# Nanobody design review: a bacterial DUF4242 domain-containing protein

The target is a bacterial DUF4242 domain-containing protein, possibly a single domain of it.

Target sequence: MRGTISSDGEISMPRYLVTRTLPPLSQEQLAAVGKSVVATCDRMGMQWVRSHITSDGKRSFCEFEAPSAEACRKHAEAAGLPVDEVIAIGAEIGPDQFR

Starting nanobody, numbered sequentially along the chain: QVQLQESGGGLVQAGGSLRLSCAGSGRITDDFVMAWFRQAPGKEREFVSSIFLSAGLPVYRDSVKGRFTIARDNAANAVYLQMNSLKPEDTAVYYCAAIDTTDGEKYWGQGTQVTVSS

The two are predicted to dock like this:
């Protein structure tokens, strides 16, 4: 599975939102998890875009560029992390697009 | 260089318990994640549980939550998987894995057979 080459020559893979349930993490625990996510992305040719973590710390919404939903599930397994859902993202919009 | 050896597998009746152990040799630092995977005949290997060593954070697949417990032996390069309320669906070869979170390298044990009879 390969991403789409953008107009500026960069490869743009499909984007996915991976949701997870974890206990609230200390700063040290978040660092350990983040290191694992980054290293696993590097080995699999995926890109971690950003994550949002709920205010109670129990849910995370992690955005990745990846060739498929299955790649995201395999990434989570290789990184040692759970997955609730892998949701394909069709569009990203924001206020700058409407000014 | 990391080598892993699983032990504790065997034959058990449904509803029973087993404790798997994974002994590591070589350099396993707190930057590692220790994990258990399993593979049943004719199926792909699947994640079971992991523990982030630096943080003591256990992680479980949904189907084993509440039945399985992963824990680190603080005095050794070892992790355990306590498996309670075993079901025939848990029958598989169980593999220990060590994941170096600094570079993503994975190391595998040779596996231990768990067979749950009804």
């Amino acid at each position: 599975m390969r991403g789409t080459i953008s107009s500026d020559g960069e490869i743009s893979m499909p984007r996915y939102l991976v949701t997870r349930t974890l206990p609230p993490l200390s700063q040290e625990q978040l660092a350990a998890v983040g290191k694992s996510v980054v290293a696993t992305c590097d080995r699999m040719g995926m890109q971690w875009v950003r994550s949002h973590i709920t205010s109670d710390g129990k849910r995370s919404f992690c955005e990745f560029e990846a060739p498929s939903a299955e790649a995201c599930r395999k990434h989570a397994e290789a990184a040692g992390l759970p997955v609730d859902e892998v949701i394909a993202i069709g569009a990203e919009i924001g206020p700058d697009q409407f000014r | 260089q990391v080598q892993l050896q699983e032990s504790g597998g065997g034959l058990v009746q449904a509803g029973g318990s087993l404790r798997l152990s994974c002994a590591g040799s070589g350099r396993i630092t707190d930057d590692f994640v220790m994990a258990w995977f399993r593979q049943a005949p004719g199926k792909e290997r699947e994640f079971v549980s992991s523990i982030f060593l630096s943080a003591g954070l256990p992680v479980y697949r949904d189907s084993v939550k509440g039945r399985f417990t992963i824990a680190r032996d603080n005095a050794a390069n070892a992790v355990y998987l306590q498996m309670n309320s075993l079901k025939p669906e848990d029958t598989a070869v169980y593999y220990c894995a060590a994941i170096d979170t600094t570079d993503g390298e994975k190391y595998w044990g040779q596996g231990t057979q768990v067979t749950v009879s009804s």

All structures and effects on binding described here come from computation, not from experiment.

## Trial 1: Leu57 to Ile and Ile99 to Val

Changing the nanobody's Leu57 to Ile and Ile99 to Val is predicted to diminish binding sharply relative to the starting design. Leu57, in CDR2, originally packs against the target's Pro23 and Leu25, while Ile99, in CDR3, only grazes target Ala78. The variant has no reliably modelled binding position. Both edits stay hydrophobic, so shape may be the problem, but neither can be blamed alone.

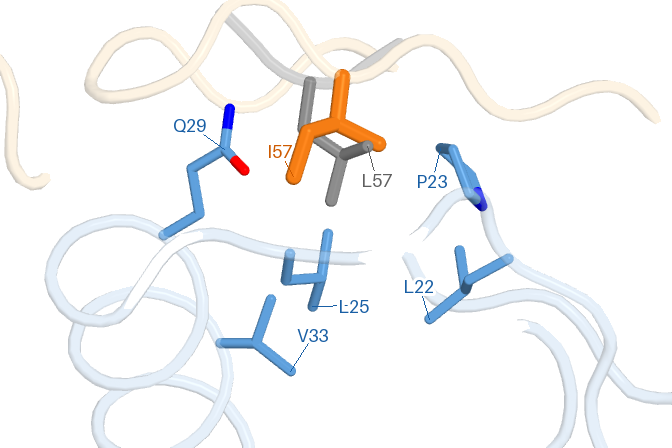
Leu57 to Ile, with the old side chain in gray, the new one in orange and target residues, including Pro23, Leu25 and Gln29, in blue. These views use one predicted model apiece and draw its polar contacts as dashes; only those that persist from model to model count as bonds in the text.

## Trial 2: Thr101 to Phe

Thr101 to Phe, in CDR3, is predicted to diminish binding greatly. The threonine rests against Ser36 on a target helix, and with phenylalanine there the complex cannot be modelled with confidence. A large ring probably does not fit where the loop lies against the helix.

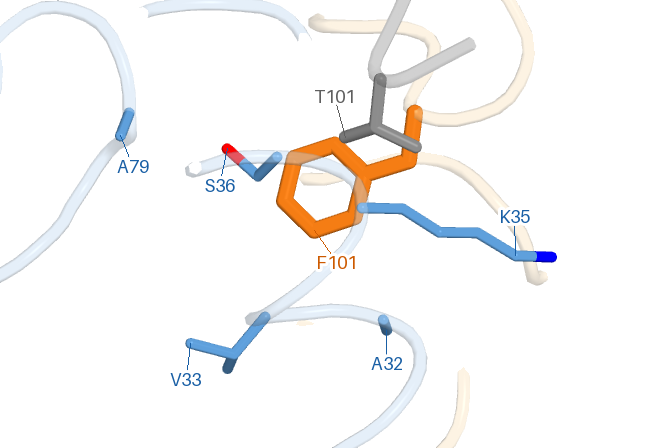
Thr101 to Phe, shown with target Ala32, Lys35 and Ser36.

## Trial 3: Ser50 to Tyr

Replacing CDR2's Ser50 with Tyr is predicted to diminish binding severely. The serine sits against target Gly80 and hydrogen-bonds to its backbone, whereas the variant finds no convincing placement. Tyrosine also has a hydroxyl, but holds it at the far end of a ring, likely too far out for such a close approach.

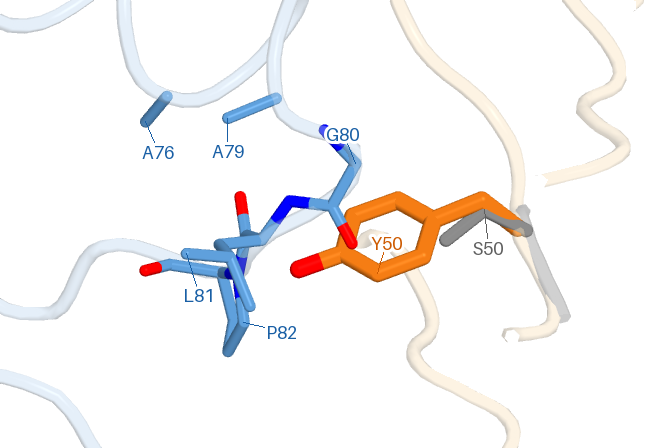
Ser50 to Tyr, with the variant laid onto the earlier design's pose near target Ala79, Gly80 and Leu81.

## Trial 4: Thr102 to Phe

With Thr102 changed to Phe in CDR3, predicted binding diminishes. Both side chains merely brush the target's Ala39, so the ring adds hydrophobic bulk without finding a surface to cover. The contacts do not explain the loss, and the starting design remains the best so far.

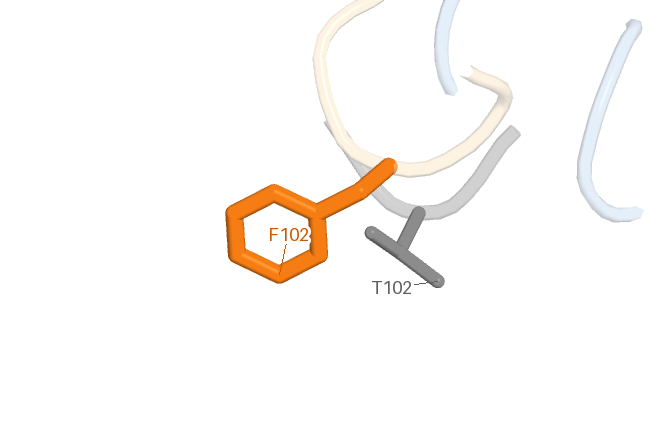
Thr102 to Phe, with no target residue close enough to be drawn.

## Trial 5: Lys106 to Thr

Lys106 to Thr, in CDR3, is predicted to boost binding and is carried forward. The lysine only skims target Ala78, and the threonine makes no lasting contact. Elsewhere, the nanobody's Phe52 stops packing against target Ser36. No new contact accounts for the gain, though shedding a long, charged side chain with no partner may help.

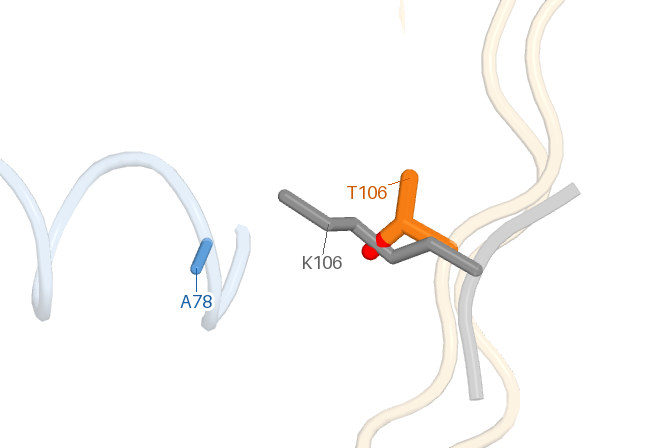
Lys106 to Thr, shown with target Ala78.

## Trial 6: Gly104 to Ile

Against the new best design so far, Gly104 to Ile is predicted to diminish binding. This CDR3 glycine lightly touches the target's Ala39 and Arg43. Isoleucine packs against Arg43, but the salt bridge between that arginine and the nanobody's Glu105 disappears. The added packing may not repay that loss, or the loop may need glycine's backbone freedom.

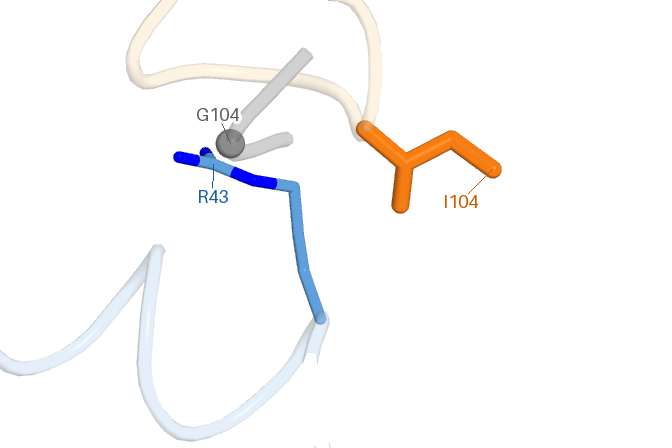
Gly104 to Ile beside target Arg43, with the old binder laid onto the new pose.

## Trial 7: Phe52 to Trp

Enlarging CDR2's Phe52 to Trp is predicted to diminish binding. Phenylalanine covers a hydrophobic patch formed by target Ala32, Val33 and Leu81. Tryptophan keeps these contacts and adds target Ser36, but the nanobody's Ser50 no longer packs against target Gly80. The larger ring may shift the binder enough to loosen that neighboring fit. The nanobody's Glu44 also moves away from the like-charged target Glu70, which does not rescue the result.

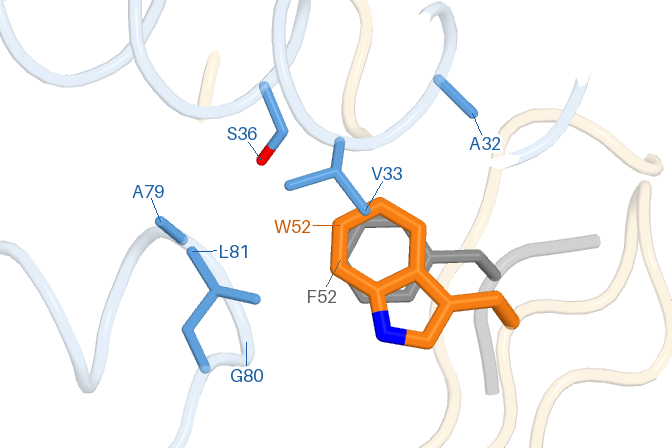
Phe52 to Trp, shown with target Ala32, Val33, Ser36 and Leu81.

## Trial 8: Ile99 to Tyr

Predicted binding diminishes when CDR3's Ile99 becomes Tyr. In the best design so far, the isoleucine packs against target Ala78. Tyrosine instead hydrogen-bonds to the side chain and backbone of target Thr40, while the nanobody's Val59 loses contact with target Leu22. Interface hydrogen bonds largely replace bonds to water, so they may not make up for the nonpolar packing given up.

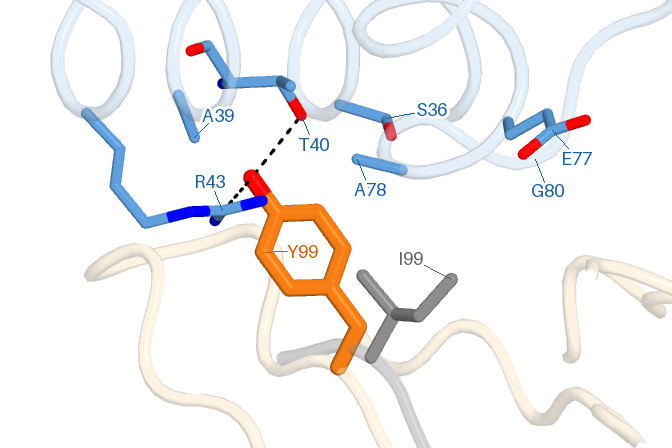
Ile99 to Tyr, shown with target Thr40, Arg43 and Ala78.

## Trial 9: Ala55 to Lys

Ala55 to Lys, in CDR2, is predicted to diminish binding. Alanine sits snugly against the target's Gln29, whereas lysine only grazes Gln29 and Glu28. Despite the nearby acid, no salt bridge forms, so the edit appears to trade a compact contact for a flexible side chain with little to hold.

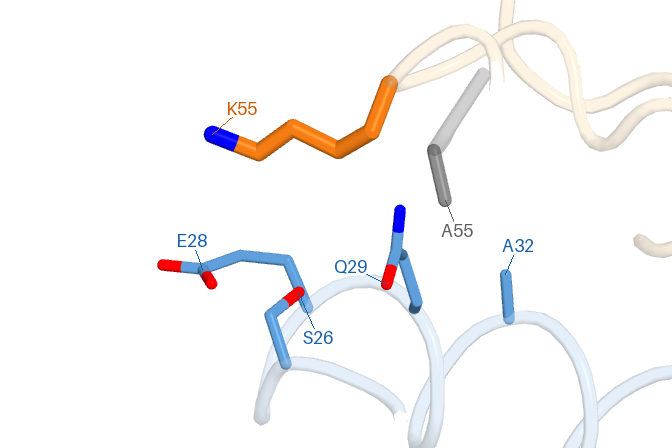
Ala55 to Lys, shown with target Glu28, Gln29 and Ala32.

## Trial 10: Gly56 to Asp and Asp103 to Asn

Together, Gly56 to Asp in CDR2 and Asp103 to Asn in CDR3 are predicted to boost binding, and both join Thr106 in the best design so far. The nanobody's Asp56 brushes target Gln29, where glycine had no steady contact. Asn103 touches target Ala39 and Arg43 as lightly as the aspartate did. The framework's Glu44 moves away from target Glu70, possibly easing repulsion. These small shifts do not clearly explain the gain or show which edit supplies it.

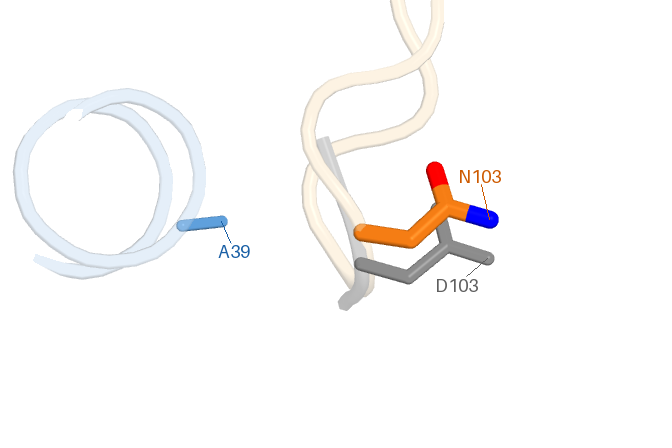
Asp103 to Asn, shown with target Ala39.

## Trial 11: Asp56 to Glu and Asn103 to Asp

Changing Asp56 to Glu while returning Asn103 to Asp is predicted to diminish binding. The longer CDR2 acid loses the light touch on target Gln29, position 103 still skims target Ala39 and Arg43, and the nanobody's Glu44 is again close to target Glu70. The result is compatible with a preference for Asp56, Asn103 or both, and the pair stays in place.

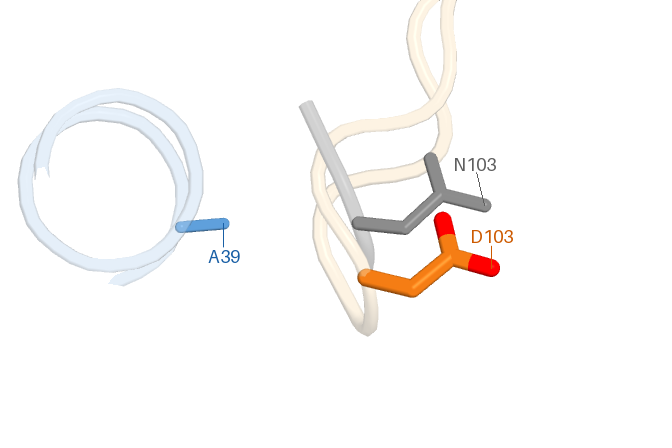
Asn103 to Asp, shown with target Ala39.

## Trial 12: Phe52 to Ile and Gly104 to Ser

The combination of Phe52 to Ile and Gly104 to Ser is predicted to diminish binding drastically. Beforehand, the CDR2 ring lies on target Ala32, Val33 and Leu81, and the CDR3 glycine's backbone hydrogen-bonds to target Arg43. Afterward, no dependable binding arrangement emerges. Isoleucine may underfill the patch and serine may constrain the loop, but their effects cannot be separated.

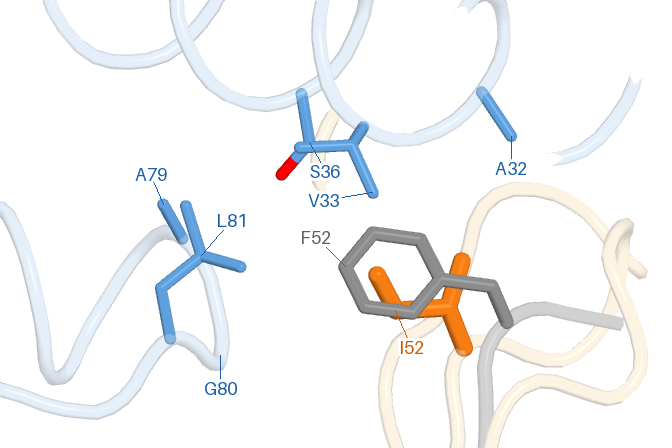
Phe52 to Ile, shown with target Ala32, Val33 and Leu81.

## Trial 13: Glu105 to Arg

Reversing a CDR3 charge, Glu105 to Arg, is predicted to boost binding, and the edit is kept. By this stage the glutamate only brushes target Arg43, having lost its original salt bridge. The new arginine packs against Arg43, bringing two positive charges close together. Arginines can stack their flat ends despite the repulsion, which is one possible reading of the gain.

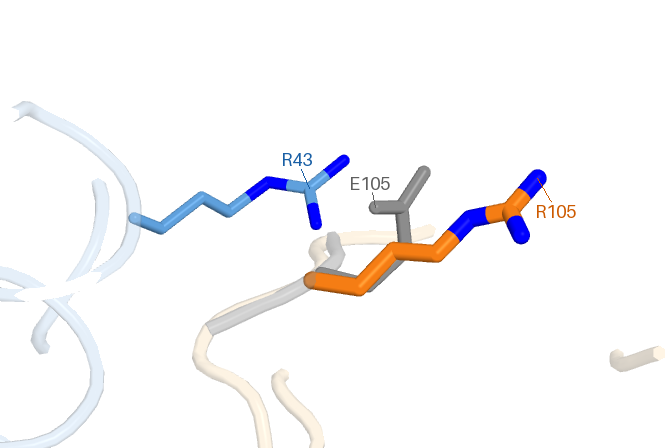
Glu105 to Arg, shown with target Arg43.

## Trial 14: Thr101 to Gly and Thr102 to Val

Thr101 to Gly paired with Thr102 to Val is predicted to diminish binding. The first threonine packs against target Ser36 and the second grazes target Lys35 and Ala39, but neither replacement holds a steady contact. The salt bridge from CDR1's Asp31 to target Lys35 also goes, as does the contact between the nanobody's Arg105 and target Arg43. CDR3 seems to lose its seat on the helix.

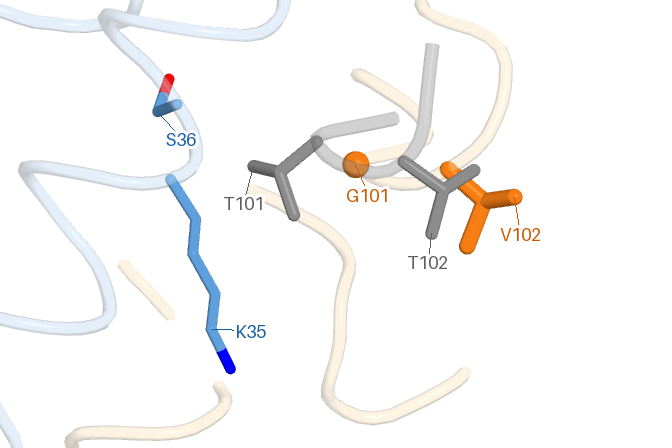
Thr101 to Gly and Thr102 to Val, shown with target Lys35 and Ser36.

## Trial 15: Asp56 to Gly and Leu57 to Thr

In CDR2, returning Asp56 to Gly and changing Leu57 to Thr is predicted to diminish binding substantially. Glycine gives up the light contact with target Gln29. Leucine packs against target Leu25 and Gln29, while the shorter threonine reaches only Gln29. The nanobody's Phe52 regains target Ser36, but its Ser50 and Arg105 stop packing against target Gly80 and Arg43, respectively. Losing the hydrophobic contact with Leu25 is a plausible cause, although either edit could contribute.

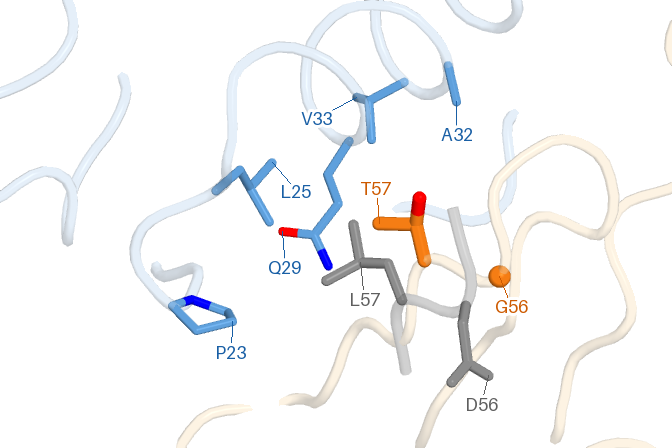
Leu57 to Thr and Asp56 to Gly, shown with target Pro23, Leu25 and Gln29.

## Trial 16: Leu57 to Gln

On its own, Leu57 to Gln is predicted to diminish binding by a wide margin. Glutamine still packs against target Leu25 and Gln29 and even hydrogen-bonds to the latter, while the nanobody's Arg105 loses target Arg43. Reaching the same neighbors is apparently not enough, perhaps because a polar amide is a poor partner for Leu25. Alongside the isoleucine and threonine variants, this suggests that the site wants both leucine's shape and its nonpolar character.

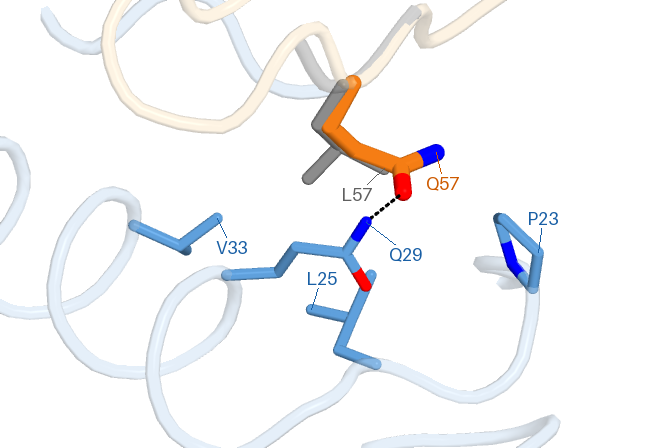
Leu57 to Gln, shown with target Pro23, Leu25 and Gln29.

## Trial 17: Thr102 to Val

Thr102 to Val alone leaves predicted binding essentially unchanged, and the threonine stays. Valine, which is similar in shape, still grazes target Lys35 but no longer Ala39. The nanobody's Gly104 gains a backbone hydrogen bond to target Arg43 as Arg105 loses contact with it, so that arginine pairing appears replaceable. The result also points to Gly101 as the likely source of the loss in trial 14.

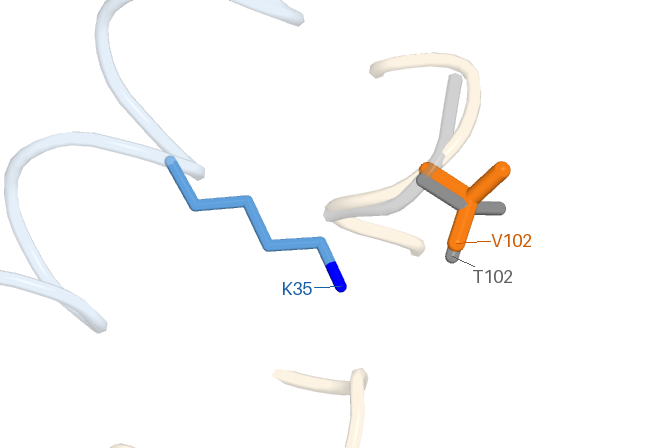
Thr102 to Val, shown with target Lys35.

## Trial 18: Thr101 to Ser and Thr106 to Asn

Two CDR3 edits, Thr101 to Ser and Thr106 to Asn, are together predicted to boost binding, and both are kept. Serine preserves the packing against target Ser36. Where Thr106 only skimmed target Ala78, asparagine packs against it and hydrogen-bonds to its backbone. That is the most visible change, and a backbone group is a natural partner for an amide, but neither edit is tested alone.

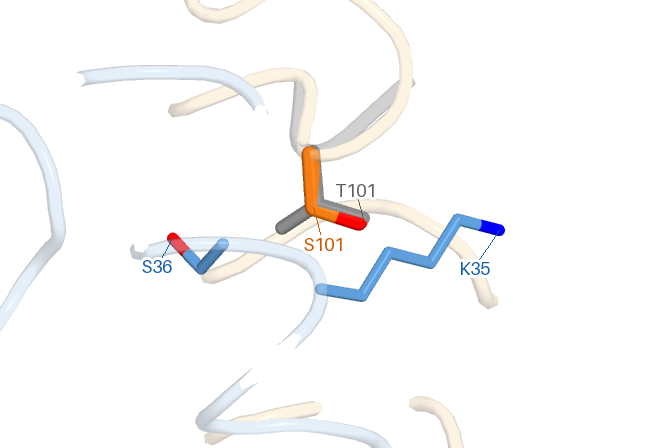
Thr101 to Ser, shown with target Lys35 and Ser36.

## The final design

The design from trial 18 is the best overall. It has a confidently modelled interface and is predicted to bind far better than the start. Its net edits are Gly56 to Asp, Thr101 to Ser, Asp103 to Asn, Glu105 to Arg and Lys106 to Asn.

Final sequence: QVQLQESGGGLVQAGGSLRLSCAGSGRITDDFVMAWFRQAPGKEREFVSSIFLSADLPVYRDSVKGRFTIARDNAANAVYLQMNSLKPEDTAVYYCAAIDSTNGRNYWGQGTQVTVSS

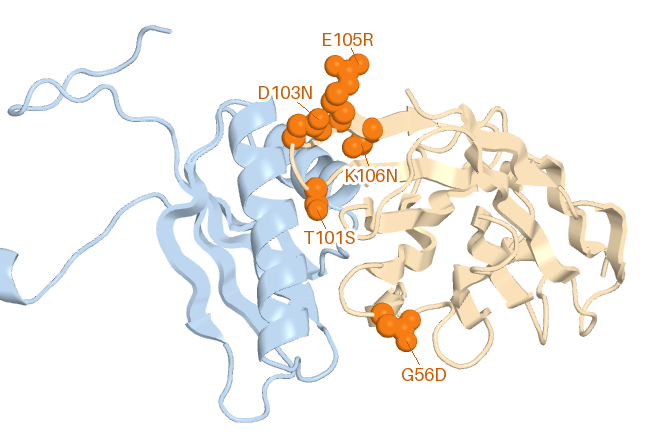
The whole final complex, with the target in pale blue, the binder in pale orange and side chains that differ from the start as orange spheres.

## What this target wants from a binder

The predictions favor a closely fitted CDR2. The binder's Phe52 covers target Ala32, Val33 and Leu81, and its Leu57 meets target Leu25 and Gln29. Small residues complete the fit, with Ser50 bonding to the target's Gly80 backbone and Ala55 resting on target Glu28 and Gln29.

In CDR3, they favor nonpolar Ile99 against target Ala78, a small serine or threonine at 101 against target Ser36, and glycine at 104. Asn106 supplies an amide for the Ala78 backbone, though its benefit is seen only with Ser101, just as Asp56 and Asn103 are supported only as a pair. Arginine is preferred at 105 once the glutamate's salt bridge has lapsed.

Other binder contacts are never edited, so their importance is untested: Asp31 and Arg45 form salt bridges with target Lys35 and Glu77, while Phe37, Phe47 and Val59 add packing. The same holds for the remaining like-charge approaches of binder Glu44 and Asp62 to target Glu70 and Asp84.

The predictions argue against larger aromatic rings at binder positions 50, 52, 99, 101 and 102, lysine at 55, polar residues at 57 and glycine at 101. They do not favor an extra contact or hydrogen bond that comes at the expense of the existing nonpolar fit.